The starting design was a 118-residue nanobody modelled against a mostly helical surface of an ArsR family transcriptional regulator from unclassified Candidatus Bathyarchaeota. All structures and outcomes described here were computed, and none was measured.

Target sequence: MNPMNDRLIPITIIETLQRSGALEFDSLYKAVSKFHGELDERLFEDYIMDLEIRGLIRVYNMARGKRRVELVK

Starting nanobody, numbered sequentially rather than by an antibody scheme: QVQLVESGGGLVQAGGSLRLSCAASGFNIGNRYTAWFRRAPGKEREFVAAITSNGRSTFYTDSVKGRFTISRDHAKNTVSLQMNSLRPEDTAVYYCATPDLDRGVIYWGQGTRVTVSA

Predicted starting complex, target first:
């Protein structure tokens, strides 16, 4: 059963990063989607943006349009 | 085995306070995040608050921000929800939950009833 609702997605993002350390964006998306089931990428982007605006994560641009995501300590 | 037991619910007048507790067994609260959900009569279960496994981040639904505080006590292996300035719309059965990210499952408590009278 994958009963998690959308409100838990930001918590799963934070916990995934705490467990694994910084991750490339697509790797984080796949890890969070594995737990929550199929997760709309636009919705995931919105949660990432909200967490960054709130100062809980940082997103770094990397080569080839890749992004790296990490927790703010 | 993982088990969660809620307590502290009851009847309270609007403007009053209650403190809910979630006693965890079968895991340390420092290894998993814990969330509170509530179900009002005739409605779907909705998110209320969460605290991360390291205790550094808390999350609240908008309608409870500034009124509810989630916290934890490692010595007692409990997570608490301090509910202040209660309103009739806070009336619900309150559940604590903890996910197991490796297994892809959620463990739920039995719930504790909160009734806020006008």
């Amino acid at each position: 059963m994958n009963p998690m609702n959308d409100r838990l997605i930001p918590i799963t993002i934070i916990e995934t990063l705490q467990r694994s350390g910084a991750l490339e964006f697509d790797s984080l998306y796949k890890a969070v989607s594995k737990f929550h089931g199929e997760l709309d990428e636009r919705l995931f982007e919105d949660y990432i943006m909200d967490l960054e605006i709130r100062g809980l994560i940082r997103v770094y641009n990397m080569a080839r349009g890749k992004r790296r995501v990490e927790l703010v300590k | 085995q993982v088990q969660l037991v809620e307590s502290g619910g009851g009847l309270v007048q609007a403007g009053g306070s209650l403190r809910l507790s979630c006693a965890a067994s079968g895991f340390n609260i420092g290894n998993r995040y814990t969330a509170w959900f509530r179900r009002a009569p005739g409605k779907e279960r909705e998110f209320v608050a969460a605290i991360t496994s390291n205790g550094r981040s808390t999350f609240y639904t908008d309608s409870v921000k500034g009124r509810f505080t989630i916290s934890r006590d490692h010595a007692k292996n409990t997570v608490s929800l301090q509910m202040n300035s209660l309103r009739p719309e806070d009336t619900a059965v309150y559940y604590c939950a903890t996910p197991d990210l490796d297994r892809g499952v959620i463990y739920w408590g039995q719930g504790t009833r909160v009734t806020v009278s006008a």

Binder Tyr33 in CDR1, framework Phe37 and Phe47, and CDR2 Ala50 and Phe59 covered a largely nonpolar patch around target Leu8 and Ile11. Beside it, binder Ser53 hydrogen-bonded to target Glu15 and Gln18, and binder Asn54 also bonded to Gln18. In CDR3, Pro99 and Leu101 rested against target Phe35, while Asp102 formed a salt bridge with target Arg19. Each trial was compared with the working design, meaning the best so far.

In trial 1, S53Y in CDR2 was predicted to be damaging. The serine had hydrogen-bonded to target Glu15 and Gln18, whereas the tyrosine variant could not be placed with confidence. An aromatic ring was probably too large for this close polar contact.

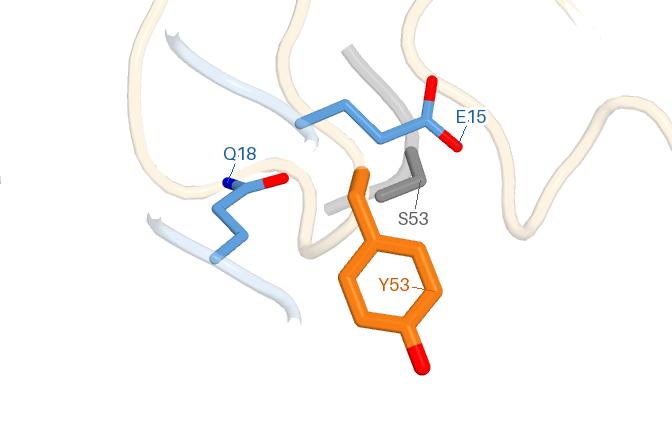
S53Y beside target Glu15 and Gln18, with the old side chain in gray, the new one in orange and target residues in blue. Each close-up shows one of several predicted models, with close polar atoms joined by dashes; some don't hold up in repeat predictions, and the text doesn't count them.

Trial 2, P99I in CDR3, came out behind in the prediction. Proline had packed against target Phe35, and isoleucine left the binding geometry uncertain. Both are nonpolar, which suggested that the branched side chain was a poor match in size or shape.

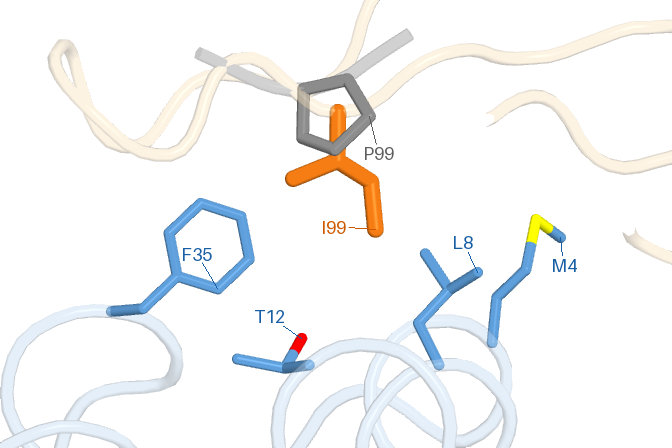
P99I with target Met4, Leu8, Thr12 and Phe35.

The CDR1 edit A35G, in trial 3, was predicted to be damaging. Alanine had only grazed target Leu8, yet no reliable complex emerged with glycine. So small a contact hardly explained the result, although glycine may have loosened the nanobody's local structure.

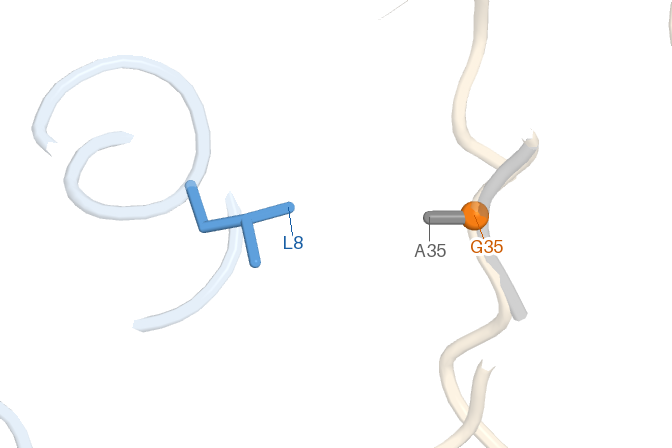
A35G laid onto the earlier design's pose, with target Leu8.

In trial 4, the CDR3 edit L101I came out level in the prediction and was not retained. Leucine had lain against target Arg19 and Phe35, while isoleucine met Thr12 and Phe35. The isomers apparently offered comparable packing, with one neighbour exchanged for another.

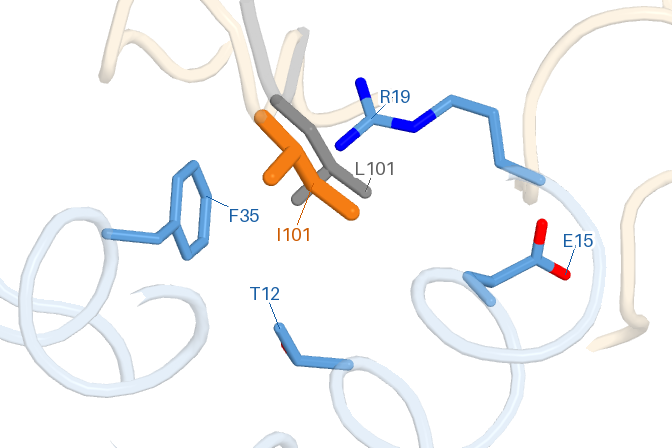
L101I with target Thr12, Glu15, Arg19 and Phe35.

Trial 5 introduced A35M, which fell behind in the prediction. The light contact of alanine with target Leu8 gave way to an uncertain placement of the nanobody. Together with the glycine result, this suggested that a methyl group suited the site, with little room for a long side chain.

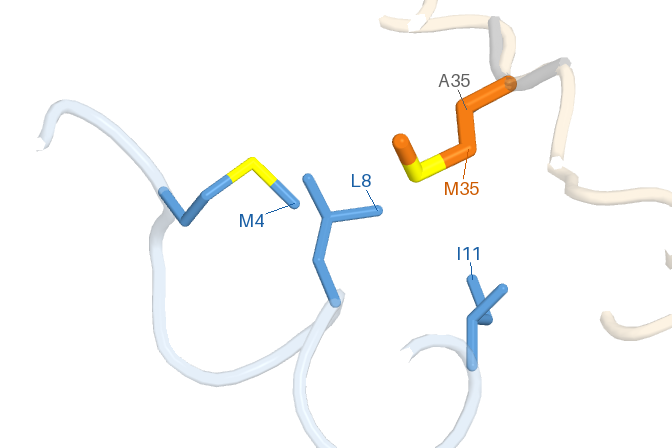
A35M laid onto the earlier design's pose, with target Met4, Leu8 and Ile11.

In trial 6, S57V in CDR2 was predicted to be advantageous and entered the working design. Serine had scarcely reached target Leu56, but valine packed against it, and nearby binder Phe59 gained contact with target Arg54. Replacing a small polar side chain with a branched hydrocarbon plausibly gave the leucine a better partner.

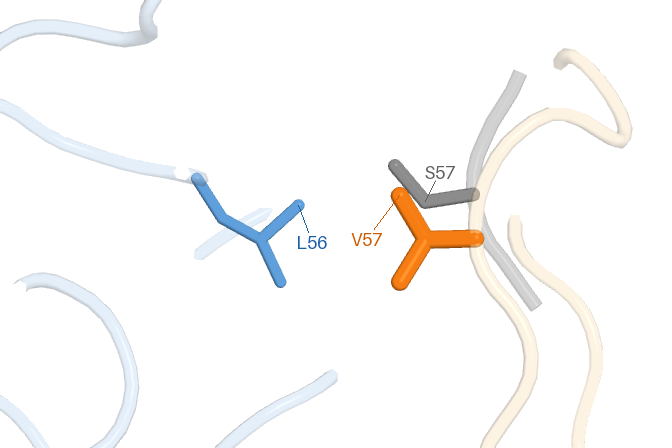
S57V with target Leu56.

Trial 7, P99K, came out far behind the new working design in the prediction. Where proline had rested on target Phe35, lysine yielded no dependable arrangement. Its length, and the cost of burying a charge in a nonpolar contact, may both have contributed.

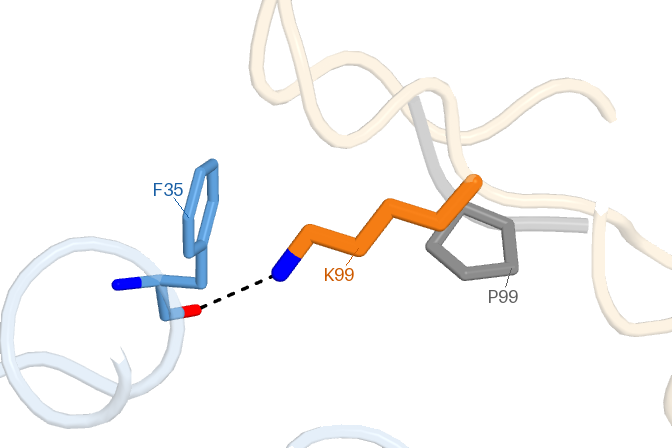
P99K with target Phe35.

S53R, in trial 8, was predicted to be severely damaging. Serine's hydrogen bonds to target Glu15 and Gln18 had no counterpart that could be modelled confidently. Arginine can pair with glutamate, but here its bulk, and perhaps repulsion from target Arg19, seemed to outweigh any attraction.

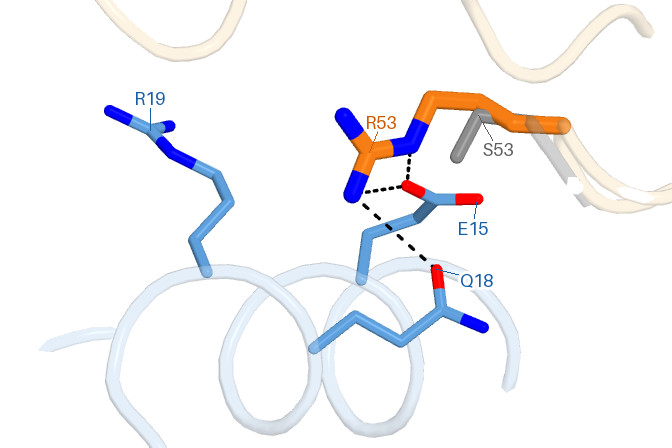
S53R with target Glu15, Gln18 and Arg19.

In trial 9, P99A came out ahead in the prediction and was carried forward with S57V. Alanine kept proline's packing against target Phe35, although binder Tyr33 lost a hydrogen bond to target Thr12. The contacts alone did not explain the gain. Given the isoleucine and lysine results, a compact side chain probably fitted best, and removing the proline ring may have let CDR3 settle differently.

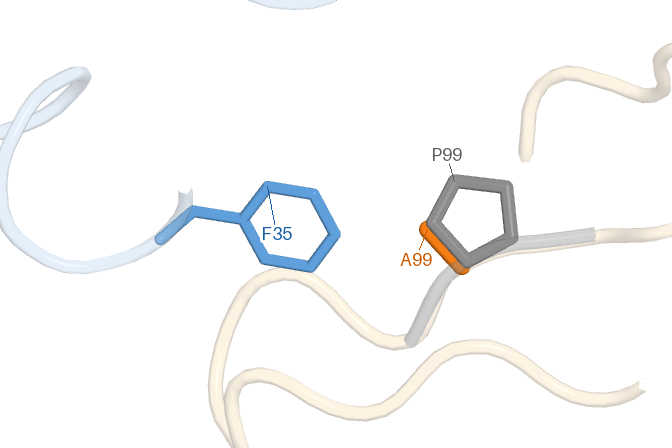
P99A with target Phe35.

Trial 10 made the CDR2 edit F59I, which was predicted to be damaging. In the working design, phenylalanine spanned target Pro10, Ile11 and Leu51, whereas isoleucine reached only the first two. New contacts from binder Val57 to target Ile14 and binder Leu101 to target Thr12 evidently did not compensate. The broad ring appeared better able to cover this nonpolar surface.

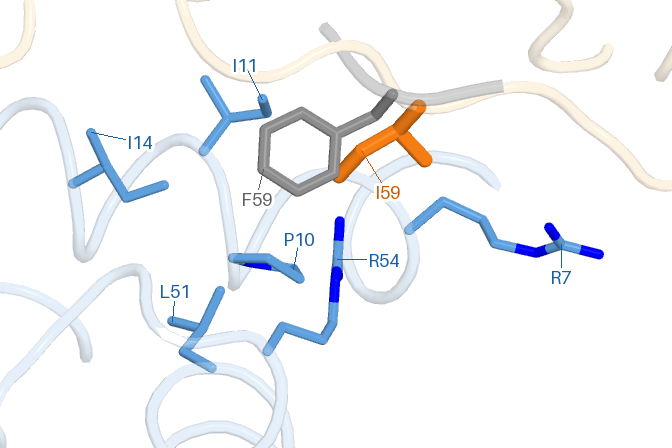
F59I with target Arg7, Pro10, Ile11, Ile14, Leu51 and Arg54.

With D100F in CDR3, trial 11 came out behind in the prediction. Neither aspartate nor phenylalanine did more than brush target Phe35. Binder Leu101 gained contact with target Thr12, but binder Arg32 now lay near the like-charged target Arg19. Removing the acid may have worsened the local charge balance while adding a ring with little to pack against.

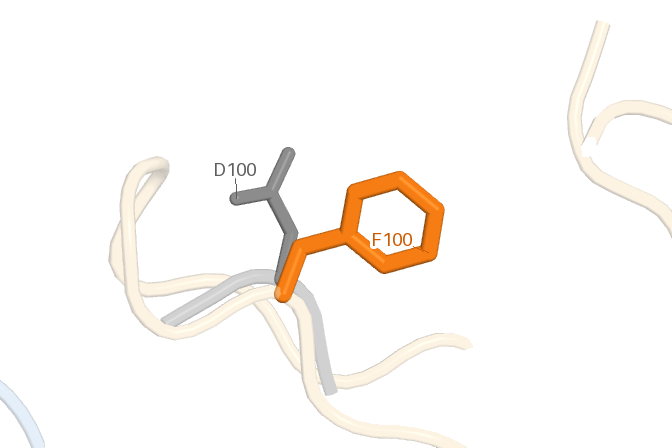
D100F, with no target residue close enough to be drawn.

Trial 12 repeated S53Y on the design carrying S57V and P99A, and the prediction put it far behind. Serine had still bonded to target Glu15 and Gln18, and tyrosine again left the complex poorly defined. The retained edits had apparently made no room for a ring here.

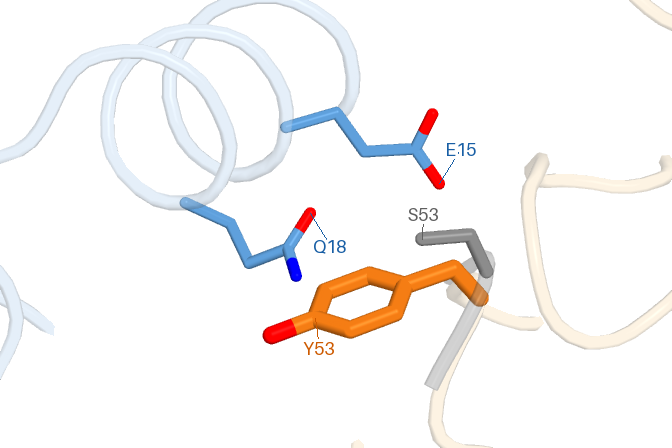
S53Y with target Glu15 and Gln18.

In trial 13, Y33I in CDR1 was predicted to be advantageous and joined the working design. Tyrosine had touched target Leu8, Ile11 and Glu15, and isoleucine kept the latter two. Binder Asn31 gained a backbone hydrogen bond to target Arg19, binder Ala50 gained packing against target Ile11, and binder Val57 shifted from target Leu56 to Ile14. The smaller side chain may have let neighbouring residues seat more closely. Losing the hydroxyl probably cost little, since the bond to target Thr12 had already disappeared.

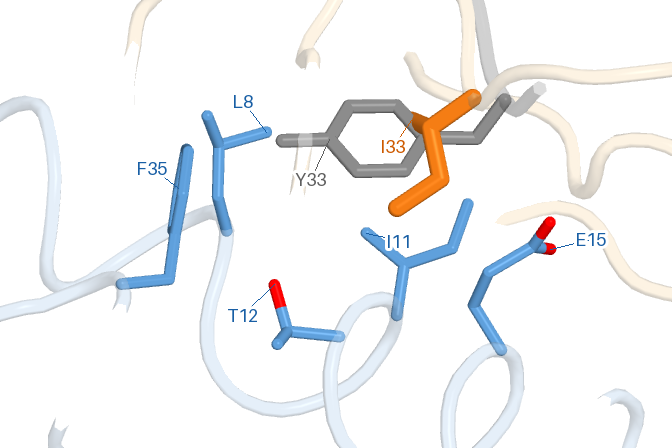
Y33I with target Leu8, Ile11, Thr12, Glu15 and Phe35.

Trial 14, S53G, fell behind in the prediction. Glycine preserved the backbone hydrogen bond to target Glu15 but lacked serine's side-chain bond to it, and binder Asn31 lost its bond to target Arg19. Small size alone therefore seemed insufficient, with the serine hydroxyl likely making its own contribution.

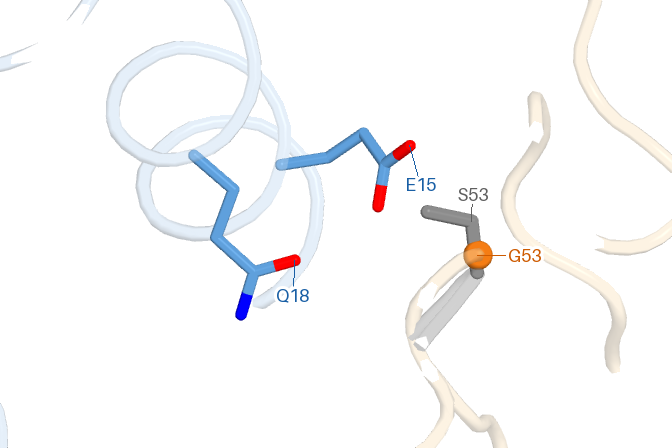
S53G with target Glu15 and Gln18.

The CDR2 edit T52W, in trial 15, was predicted to be strongly damaging. Threonine had nestled against target Ile11 and Ile14, and no trustworthy placement was found with tryptophan. Although that surface was hydrophobic, the large indole probably exceeded the available space.

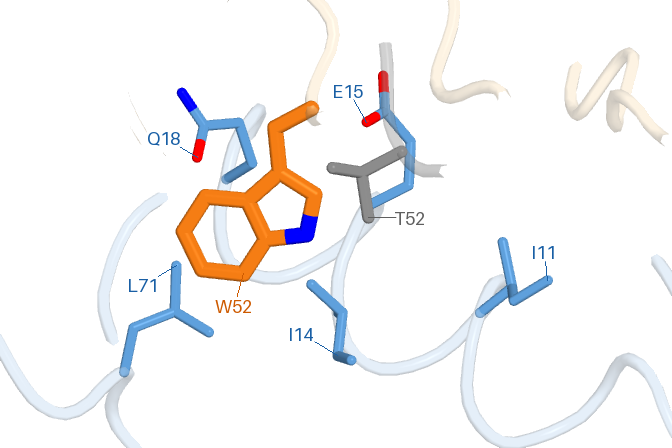
T52W with target Ile11, Ile14, Glu15, Gln18 and Leu71.

In trial 16, G104S in CDR3 was predicted to be tolerated, with no clear gain, and was not kept. Glycine had only skimmed target Phe35, while serine packed against it and hydrogen-bonded to the backbone of target Lys34. The added contacts may have been offset by the cost of removing water from the hydroxyl or restricting the loop.

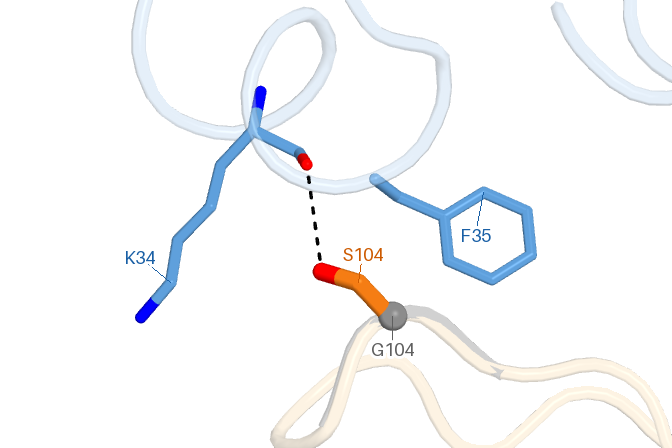
G104S with target Lys34 and Phe35.

Trial 17, N31K in CDR1, came out about even in the prediction, leaving the working design unchanged. Both residues made the backbone hydrogen bond to target Arg19, which plausibly explained why exchanging the side chain mattered little.

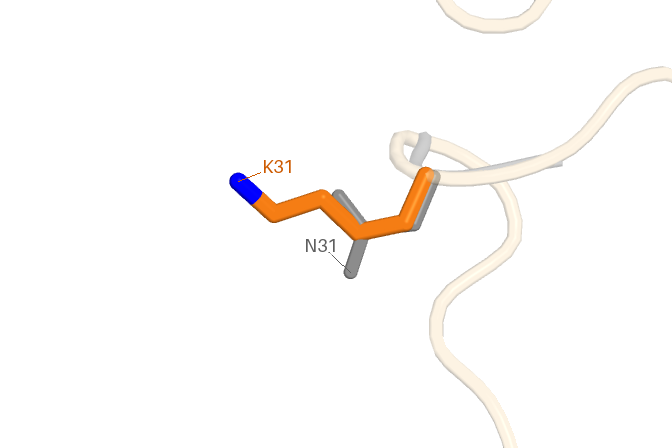
N31K, with no target residue close enough to be drawn.

The best design overall carried Y33I, S57V and P99A. It came out far ahead of the start in the prediction, and its interface was modelled with moderate confidence.

Final sequence: QVQLVESGGGLVQAGGSLRLSCAASGFNIGNRITAWFRRAPGKEREFVAAITSNGRVTFYTDSVKGRFTISRDHAKNTVSLQMNSLRPEDTAVYYCATADLDRGVIYWGQGTRVTVSA

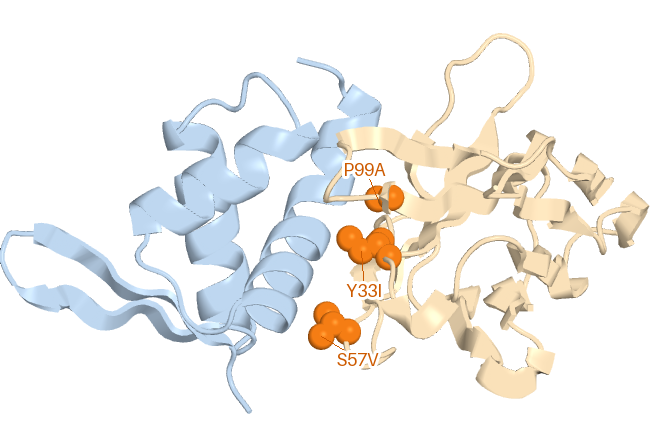
The whole final complex, with the target in pale blue, the binder in pale orange and the side chains that differ from the start as orange spheres.

Overall, the predictions favored a binder that covered the target's nonpolar helical face with closely fitting side chains. Around target Ile11 and Ile14, this meant aliphatic residues at binder Ile33 and Val57, compact ones at Ala50 and Thr52, and an aromatic ring at Phe59 reaching target Leu51 and Leu56. Framework Phe37, Arg45, Phe47 and Trp108 extended the interface over target Met4, Arg7 and Leu8, although these positions were not varied. Target Phe35 was best served by a small residue at binder position 99, with either leucine or isoleucine at 101.

Along the polar edge, the predictions favored the small hydroxyl side chain of binder Ser53 against target Glu15. Binder Asn54 bonded to target Gln18, while binder Asp102 and the backbone at position 31 engaged target Arg19. The changes to avoid, on these predictions, were bulky residues at binder positions 35, 52, 53 and 99, glycine at 35 or 53, isoleucine in place of the ring at 59, and phenylalanine in place of the acid at 100.